# Tuning a 65-Residue Minibinder Against an AraC Effector-Binding Domain

The target is an AraC effector-binding domain-containing protein from Actinomycetes, and the binder is a three-dimensional design of 65 residues.

Target sequence: MPITEFLQKPLPALRLAARTVTVRDWSEVGEAVGAAFDHIAGIIGDTPGTLHAPVASYSWTADGLRIVVGYVYEGEACGGVEIAELPEESHALCTAHYGPVSGIAESWQALHAELEARGLRPGGPSRELYLRAESEDQHDWVTELQQPVIPAD

Starting binder sequence: MKKYTDKELSELLFEAMPKLGDREENPENLKEAERILKEVEESAPEEELKKFGQGYSYLRSYFSR

In silico complex, binder last:
């Protein structure tokens, strides 16, 4: 039986070819993220080697849930694709989600429960790294969930 | 126990999370975010709140102890 494993580690700064979207309803997240990746891929995807390390970063603003969606990227901004930089984080708690992203909410619940058990609180924008995302039915997908943390006080 | 539809629960969570983020400049927002979390938890068991993903679990884990 696989055991859910949680790893505390720093997160690197990332430079992304990105699109930022804001949603006001949880049901909108999957479609908004997917559309953003498709948009970026449509603009930069014909350049060999450019579509790697897909990432989504989530933060809260007064306007709603802000999502920075992108691929790690060394090139210049172009046509509707911006350059976004995610800052490094000194401490994050991370776990892997296996399979379809339709089940990802349960993995986030488990990650946040584990940080509670370790005496931690969430303290910054979370990230989803789509480490493997090849099949259309998503049976082989692997997504790393990353929550920056601070000590509970 | 108060009951809300899934849409109403989502709206409550979307109200609470920005208030948590604004807590240093408006300390009453921290109290309001916690109040909303309690209202959500009174409306549905945790098993049913999982569908809201990070919107619920981030908020709960912030206030847990």
């Amino acid at each position: 039986m696989p055991i859910t494993e949680f790893l505390q580690k720093p997160l690197p700064a990332l430079r992304l070819a990105a699109r930022t979207v804001t949603v006001r309803d949880w049901s909108e997240v999957g479609e908004a993220v997917g559309a953003a990746f498709d948009h970026i891929a449509g603009i930069i995807g014909d350049t060999p080697g450019t579509l790697h390390a897909p990432v989504a970063s989530y933060s809260w603003t007064a306007d709603g849930l802000r999502i920075v969606v992108g691929y790690v990227y060394e090139g210049e901004a172009c046509g509707g694709v911006e350059i976004a930089e995610l800052p490094e984080e000194s401490h994050a708690l991370c776990t892997a989600h296996y399979g379809p992203v339709s089940g990802i909410a349960e993995s986030w619940q488990a990650l946040h429960a584990e940080l509670e058990a370790r005496g931690l609180r969430p303290g910054g924008p979370s990230r989803e790294l789509y480490l493997r995302a090849e099949s259309e039915d998503q049976h082989d997908w692997v997504t790393e969930l990353q929550q920056p943390v601070i000590p509970a006080d | 126990m108060k009951k809300y539809t899934d849409k109403e629960l989502s709206e409550l969570l979307f109200e609470a999370m920005p208030k948590l983020g604004d807590r240093e400049e408006n300390p009453e927002n921290l109290k309001e975010a916690e109040r909303i979390l309690k209202e959500v938890e009174e409306s549905a068991p945790e098993e049913e709140l999982k569908k809201f993903g990070q919107g619920y679990s981030y908020l709960r884990s912030y206030f847990s102890r």

Both the structures and the effects on binding described here come from computation, not from experiment.

## Helix 1 and helix 4, near W26 and E116

The first variant carries L13M. The starting design is the template, and its L13, in the binder's helix 1, makes no steady contact with the target. Scoring L13M suggests much poorer predicted binding to the target, so the template keeps L13. The model does not place M13 with confidence, so there are no new contacts to read. Since L13 hardly meets the target, the leucine may matter for packing within the binder, where a more flexible methionine could fit less well.

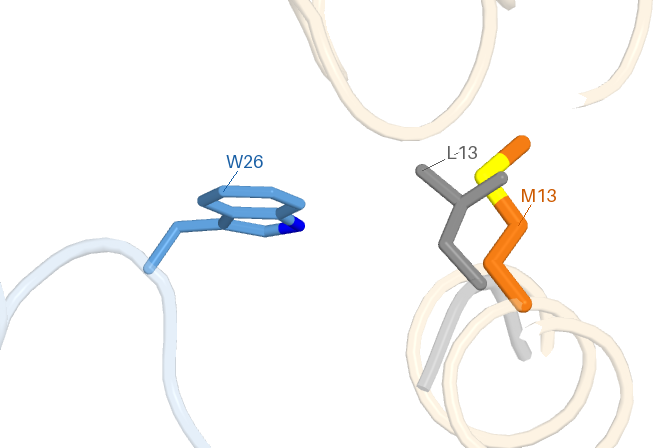
L13M in the binder's helix 1, with the old side chain in gray, the new one in orange and the target's W26 in blue. Throughout, dashed lines are the polar contacts of just the one model drawn; the discussion ignores those that don't recur across predictions.

The next variant combines K7A and L13T, both in helix 1. Neither K7 nor L13 has a steady target contact in the template. With K7A and L13T together, the predicted hold of the binder on the target loosens, and neither mutation is kept. Neither new residue is confidently placed. Threonine is smaller and more polar than leucine, which may weaken packing inside the binder, but the pair does not show how much K7A contributes.

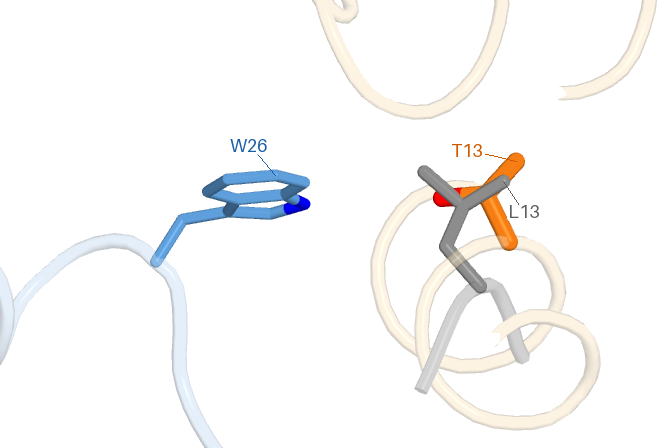
L13T in the binder's helix 1, shown with W26 of the target.

R60N changes a residue in the binder's helix 4. In the template, R60 forms a salt bridge with the target's E116. For the binder in complex with the target, the R60N variant is predicted to be an affinity-reducing change, and R60 stays. The position of N60 is uncertain in the model. The likely reason is charge: arginine is positive and can pair with the negative E116, while asparagine is neutral.

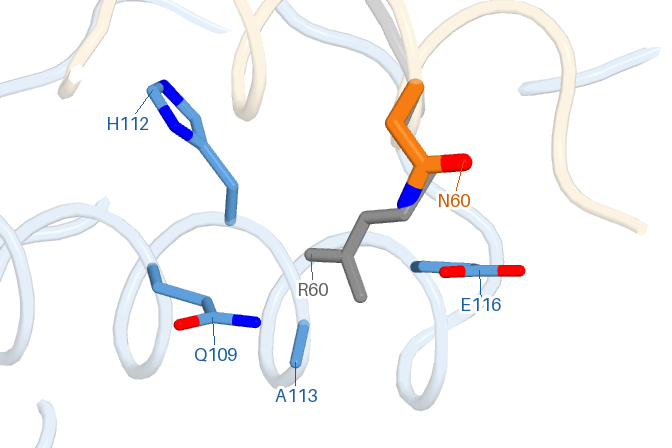
R60N in the binder's helix 4, shown with Q109, H112, A113 and E116 of the target.

Another double variant joins S10Y in helix 1 with G53W in the loop before helix 4. In the template, S10 only grazes the target's W26, and G53 only grazes A105. Together, S10Y and G53W are predicted to make the binder bind the target much worse, so both positions revert. Neither aromatic residue has a trustworthy placement. Two small residues become large ones at once, and crowding is a plausible cause, though the pair cannot say which mutation does the harm.

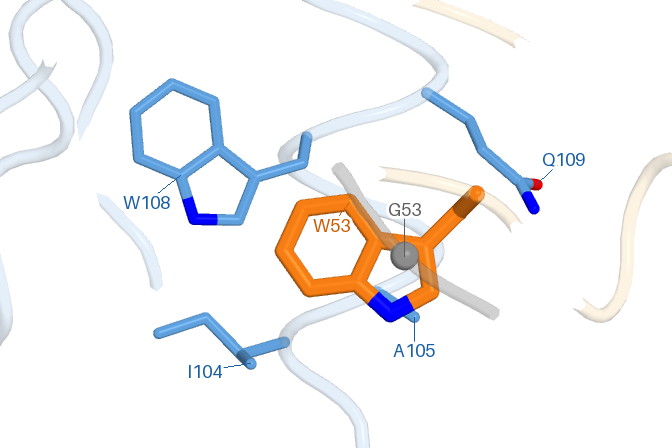
G53W in the binder's loop before helix 4, shown with I104, A105, W108 and Q109 of the target.

Y56S replaces a tyrosine in helix 4 that has no steady contact with the target. Assessed with Y56S, the binder is predicted to underperform the template by a wide margin, and Y56 is retained. The model gives no reliable pose for S56. Because the lost ring was not touching the target, it may instead support the binder's own fold, a role that a small, polar serine would fill poorly.

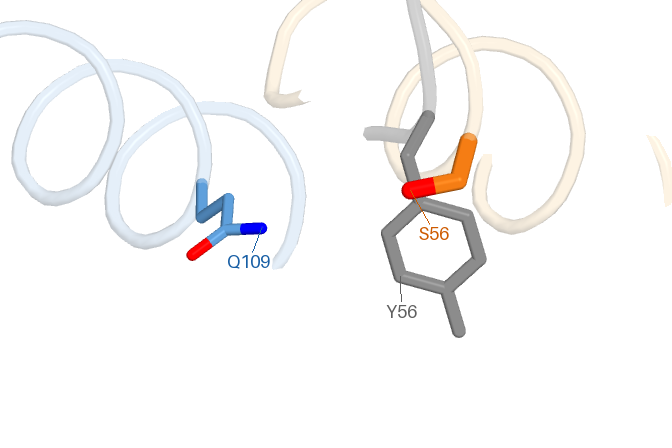
Y56S in the binder's helix 4, shown with Q109 of the target.

## Helices 3 and 4, around Q109, H112 and W26

L49Q sits in the binder's helix 3. L49 has no steady target contact in the template. With L49Q, the binder likely ranks below the template, which therefore keeps its leucine. Q49 is not placed confidently. Glutamine is polar where leucine is hydrophobic, so the mutation may disturb packing within the binder rather than a contact with the target.

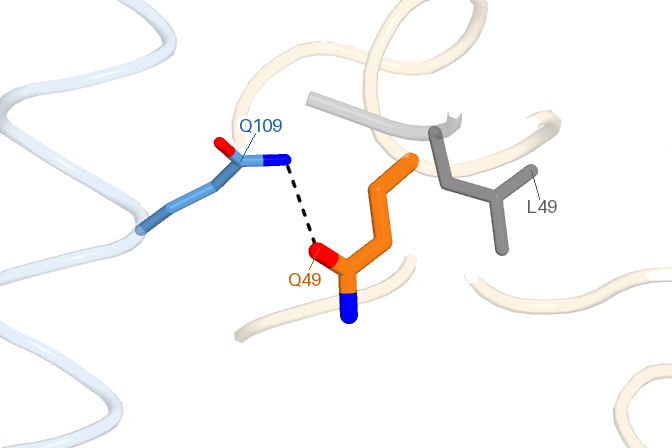
L49Q in the binder's helix 3, shown with Q109 of the target.

Y58I, in helix 4, alters a residue with several partners. The template's Y58 packs against the target's H112, P122 and Q147, and its side chain hydrogen-bonds to the backbone of G124. Scoring Y58I suggests poorer predicted binding to the target, and Y58 remains. The pose of I58 is too uncertain to interpret. Isoleucine is hydrophobic but has neither an aromatic ring nor a hydroxyl group, so it probably cannot replace everything the tyrosine offers.

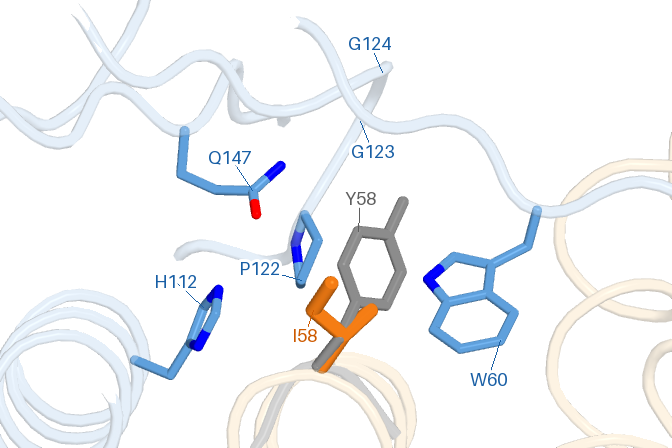
Y58I in the binder's helix 4, shown with W60, H112, P122, G123, G124 and Q147 of the target.

F52W exchanges one aromatic residue for another in helix 3. F52 packs against the target's W26 in the template. With F52W, the predicted hold of the binder on the target loosens greatly, so F52 is kept. W52 has no dependable placement. Both side chains are aromatic, so the larger size of tryptophan is a likelier problem than its general character.

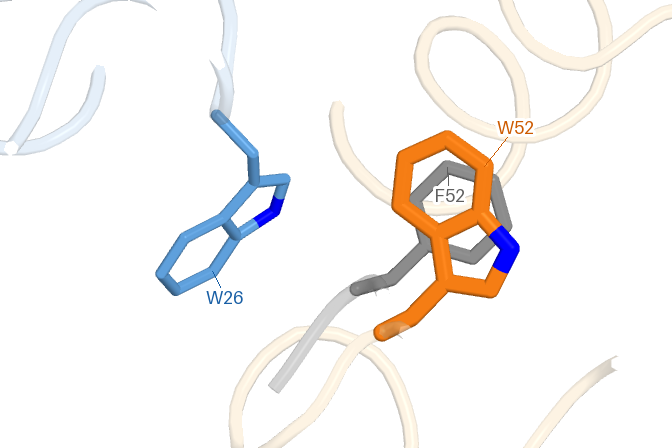
F52W in the binder's helix 3, shown with W26 of the target.

The following variant pairs L13F in helix 1 with K50G in helix 3. L13 still lacks a steady target contact, while K50 packs against the target's Q109. For the binder in complex with the target, this pair is predicted to be an affinity-reducing change, and neither mutation is carried forward. Both new residues are poorly resolved in the model. Phenylalanine is bulkier than leucine, and glycine has no side chain to offer Q109. Either loss could contribute, and the pair does not separate them.

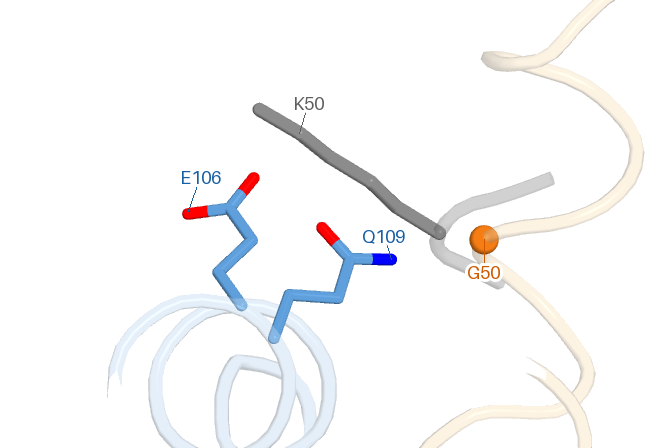
K50G in the binder's helix 3, shown with E106 and Q109 of the target.

## Helix 1 and helix 4, along R24 to W26

S10N returns to the helix 1 position where S10 only grazes the target's W26. This time the residue becomes asparagine, alone. S10N is predicted to make the binder bind the target better, and it joins the template. The N10 side chain hydrogen-bonds to the backbone of R24 and W26 and packs against D25, while P18 loses its contact with W60. A likely reason is that asparagine has a polar group that reaches farther than serine's, and it gains these partners without an aromatic ring's bulk.

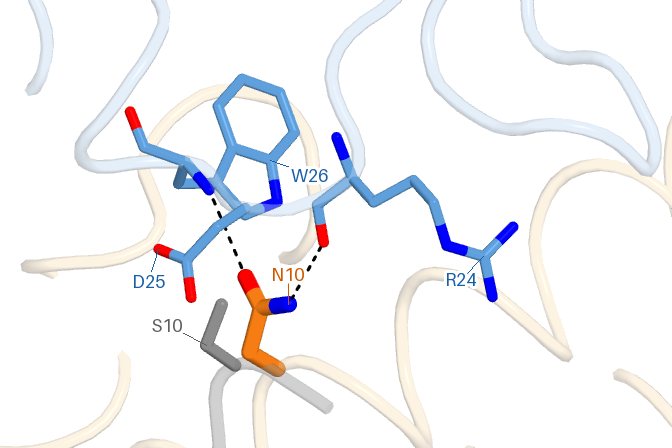
S10N in the binder's helix 1, shown with R24, D25 and W26 of the target.

F52Y is tested on the template that now contains N10. There, F52 makes only slight contact with the target's W26. Assessed with F52Y, the binder is predicted to perform about like the template, so F52 stays for now. Y52 does pack against W26, but this added contact brings no clear predicted gain. Tyrosine keeps the aromatic ring and adds only a hydroxyl group, which may be why it is tolerated here.

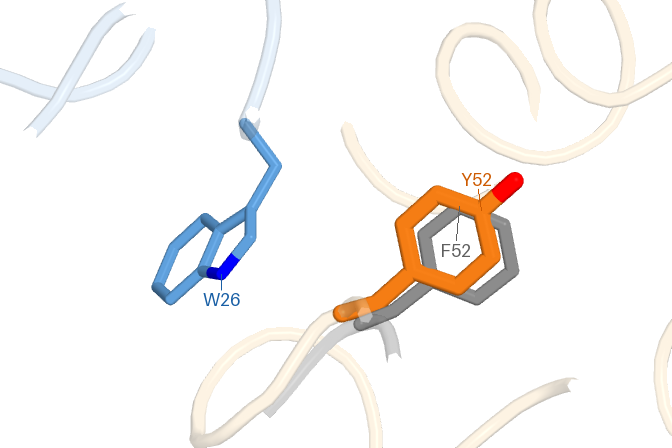
F52Y in the binder's helix 3, shown with W26 of the target.

The next double variant combines P18K in helix 1 with Q54F in helix 4. In the template, P18 packs against the target's T61 and A62. Q54 packs against W26 and W108 and hydrogen-bonds to S126. With both mutations, the binder likely ranks above the template, and both are carried forward. K18 now packs against G64, while F54 packs against W26, W108, H112 and S126. Elsewhere, D22 gains A62 and R60 packs against E116. N10 trades its bonds to the target's backbone, and its packing on D25, for a side-chain bond with W26. The phenylalanine probably suits the aromatic surroundings of W26 and W108, but the gain belongs to the pair, since neither mutation is tested alone.

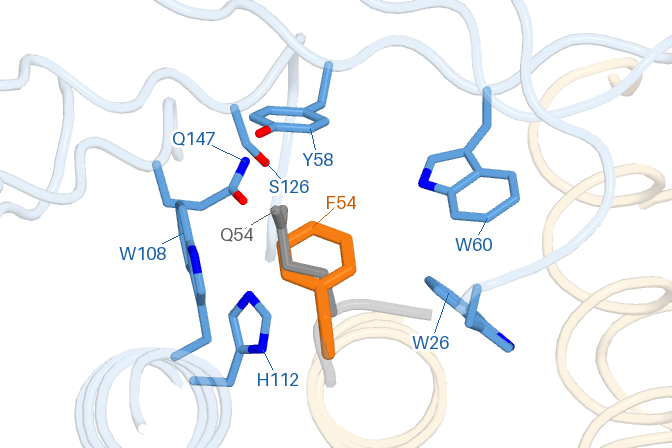
Q54F in the binder's helix 4, shown with W26, Y58, W60, W108, H112, S126 and Q147 of the target.

## Helix 4 and its neighbors, around H112 and Q109

Y58R revisits helix 4 in the updated template. Here the backbone of Y58 hydrogen-bonds to the target's H112, and its side chain packs against H112 and P122. Scoring Y58R suggests much poorer predicted binding to the target, and the tyrosine remains. R58 is not confidently placed. Arginine brings a positive charge and no aromatic ring, a likely mismatch for a site where tyrosine packs against histidine and proline.

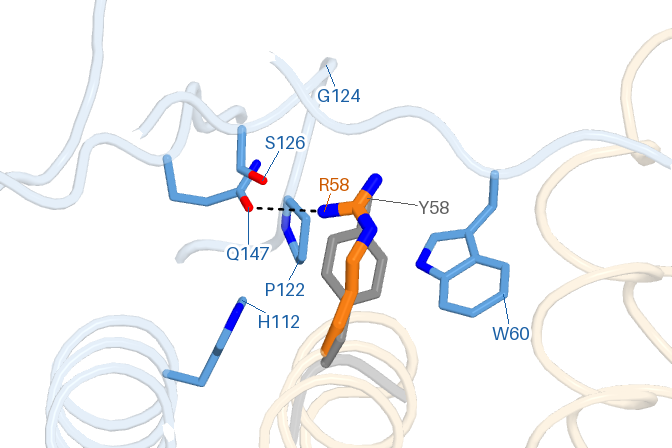
Y58R in the binder's helix 4, shown with W60, H112, P122, G124, S126 and Q147 of the target.

K50Q in helix 3 is combined with S64R in the loop near the binder's C-terminus. In the template, the backbone of K50 hydrogen-bonds to the target's Q109, and S64 packs against E116. With K50Q and S64R, the predicted hold of the binder on the target is about unchanged, and neither is adopted. Q50 keeps the backbone bond and also packs against Q109. R64 leaves E116 and packs against A152, while F14 gains contact with L65. The losses and gains may roughly cancel, though the pair could also hide opposing effects.

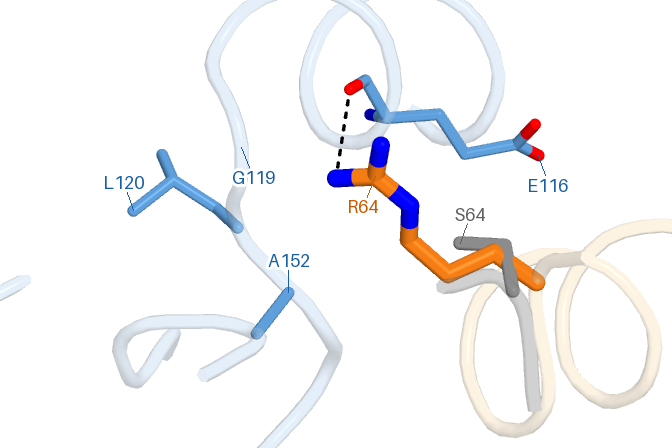
S64R in the binder's C-terminal loop, shown with E116, G119, L120 and A152 of the target.

G53T tests the loop before helix 4 with a modest side chain. G53 only brushes the target's A105 and Q109. For the binder in complex with the target, the G53T variant is predicted to be a roughly affinity-neutral change, and the template keeps glycine. T53 still makes only slight contact with Q109. At N10, a backbone hydrogen bond to W26 replaces the side-chain one. With so little contact before or after, a small effect is unsurprising.

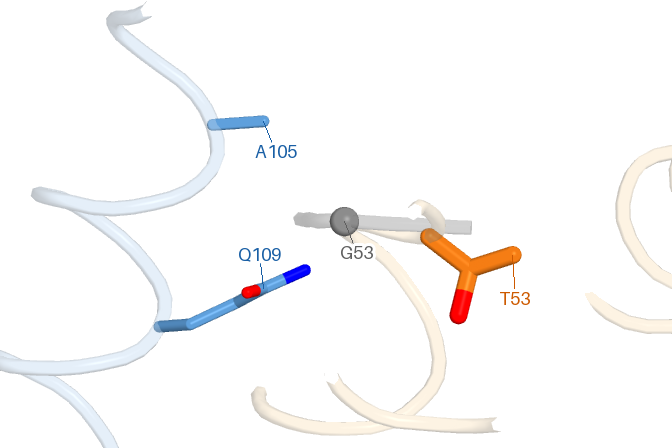
G53T in the binder's loop before helix 4, shown with A105 and Q109 of the target.

Y58S places a small polar residue at position 58 in helix 4. The template's Y58 has the same contacts as before: a backbone hydrogen bond to H112, and packing on H112 and P122. Y58S is predicted to make the binder bind the target worse, so Y58 is retained. S58 keeps the backbone bond but loses the packing. N10 shifts its side-chain bond from W26 to D25, F14 gains V23, and K50 packs on Q109. These gains do not offset the predicted loss, which probably reflects the missing aromatic ring.

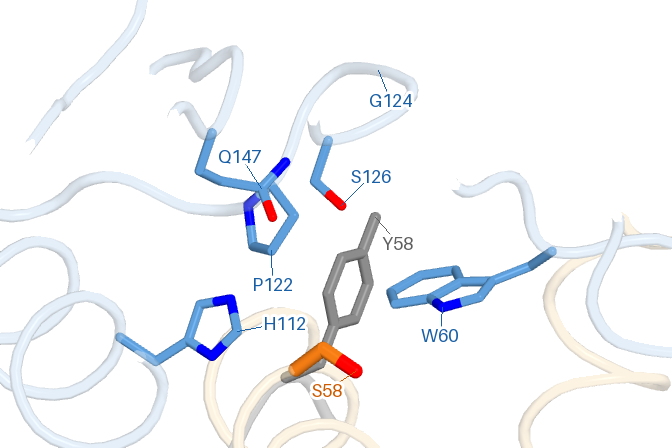
Y58S in the binder's helix 4, shown with W60, H112, P122, G124, S126 and Q147 of the target.

## Helix 1 by W60, and helix 3

G21I adds a side chain near the end of helix 1, where G21 just grazes the target's W60. Assessed with G21I, the binder is predicted to underperform the template, and G21 stays. I21 packs against W60 and T61, and N10 regains its side-chain bonds to the backbone of R24 and W26 along with its packing on D25. However, N10 gives up its bond to the W26 side chain, K18 loses G64 and D22 loses A62. The bulkier isoleucine may displace these neighbors, so its own new contacts do not translate into a predicted improvement.

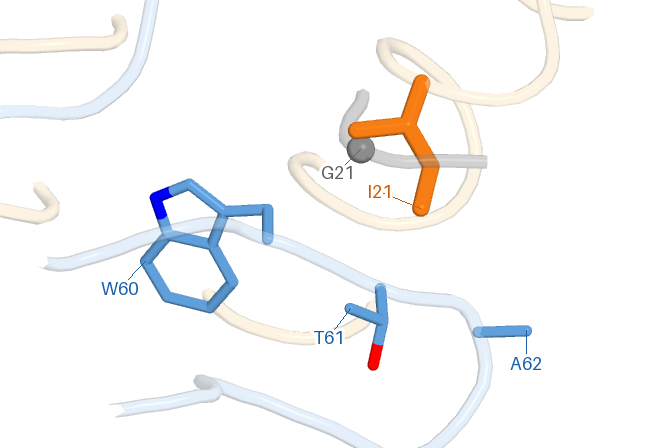
G21I in the binder's helix 1, shown with W60, T61 and A62 of the target.

F52Y appears again in helix 3, now in a template that also contains K18 and F54. In this setting, F52 has no steady target contact. With F52Y, the binder likely ranks above the template, and the mutation is carried forward. Y52 has no steady target contact either. N10 exchanges its side-chain bond to W26 for a backbone one, and S61 loses P122. These contacts do not explain the predicted gain. The same mutation was about neutral before K18 and F54 were present, so its effect seems to depend on the surrounding sequence.

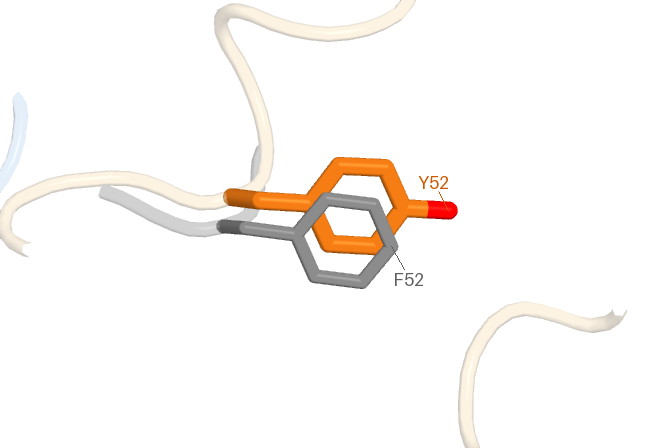
F52Y in the binder's helix 3, with no target residue close enough to be drawn.

The overall best design is therefore the starting sequence with S10N, P18K, F52Y and Q54F. It is predicted to bind far better than the starting design.

Final binder sequence: MKKYTDKELNELLFEAMKKLGDREENPENLKEAERILKEVEESAPEEELKKYGFGYSYLRSYFSR

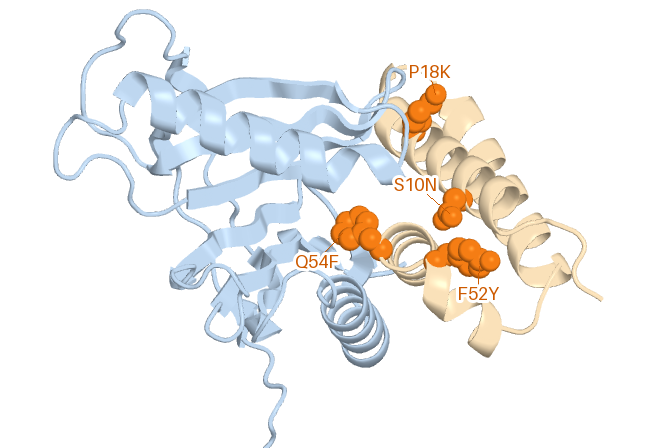
The whole final complex, with the target in pale blue, the binder in pale orange and the side chains that differ from the start as orange spheres.

## What this target wants from a binder

The predictions favor an aromatic and hydrophobic surface facing the target's W26, W60 and W108. In the final model, F14, M17 and F54 supply much of it. F14 and M17 are never varied, so their importance is inferred from contacts alone. F54 is favored only in combination with K18, which packs near G64.

Position 58 favors tyrosine: isoleucine, serine and arginine are all predicted to be worse, with arginine worst. Next to it, a positive residue at position 60 suits E116, and neutral asparagine is disfavored. At position 10, the predictions favor asparagine, a compact polar residue that can bond near W26. Tyrosine there looks risky, but it was tested only alongside G53W.

Size also needs care. Position 21 favors glycine over isoleucine, and position 52 accepts phenylalanine or tyrosine but not tryptophan. Position 53 tolerates threonine, while the result for tryptophan is tied to S10Y. At position 50, glutamine is tolerated alongside S64R. Glycine falls in a weaker pair with L13F, so its own effect is unclear.

Finally, some important residues may never touch the target. The predictions favor keeping L13, L49 and Y56, probably because they support the binder's shape. The evidence for L13 is clearest with methionine, which was tested alone. Adding contacts is not enough by itself: I21 gains them and is still predicted to be worse, while Y52 improves the final prediction without any steady contact of its own.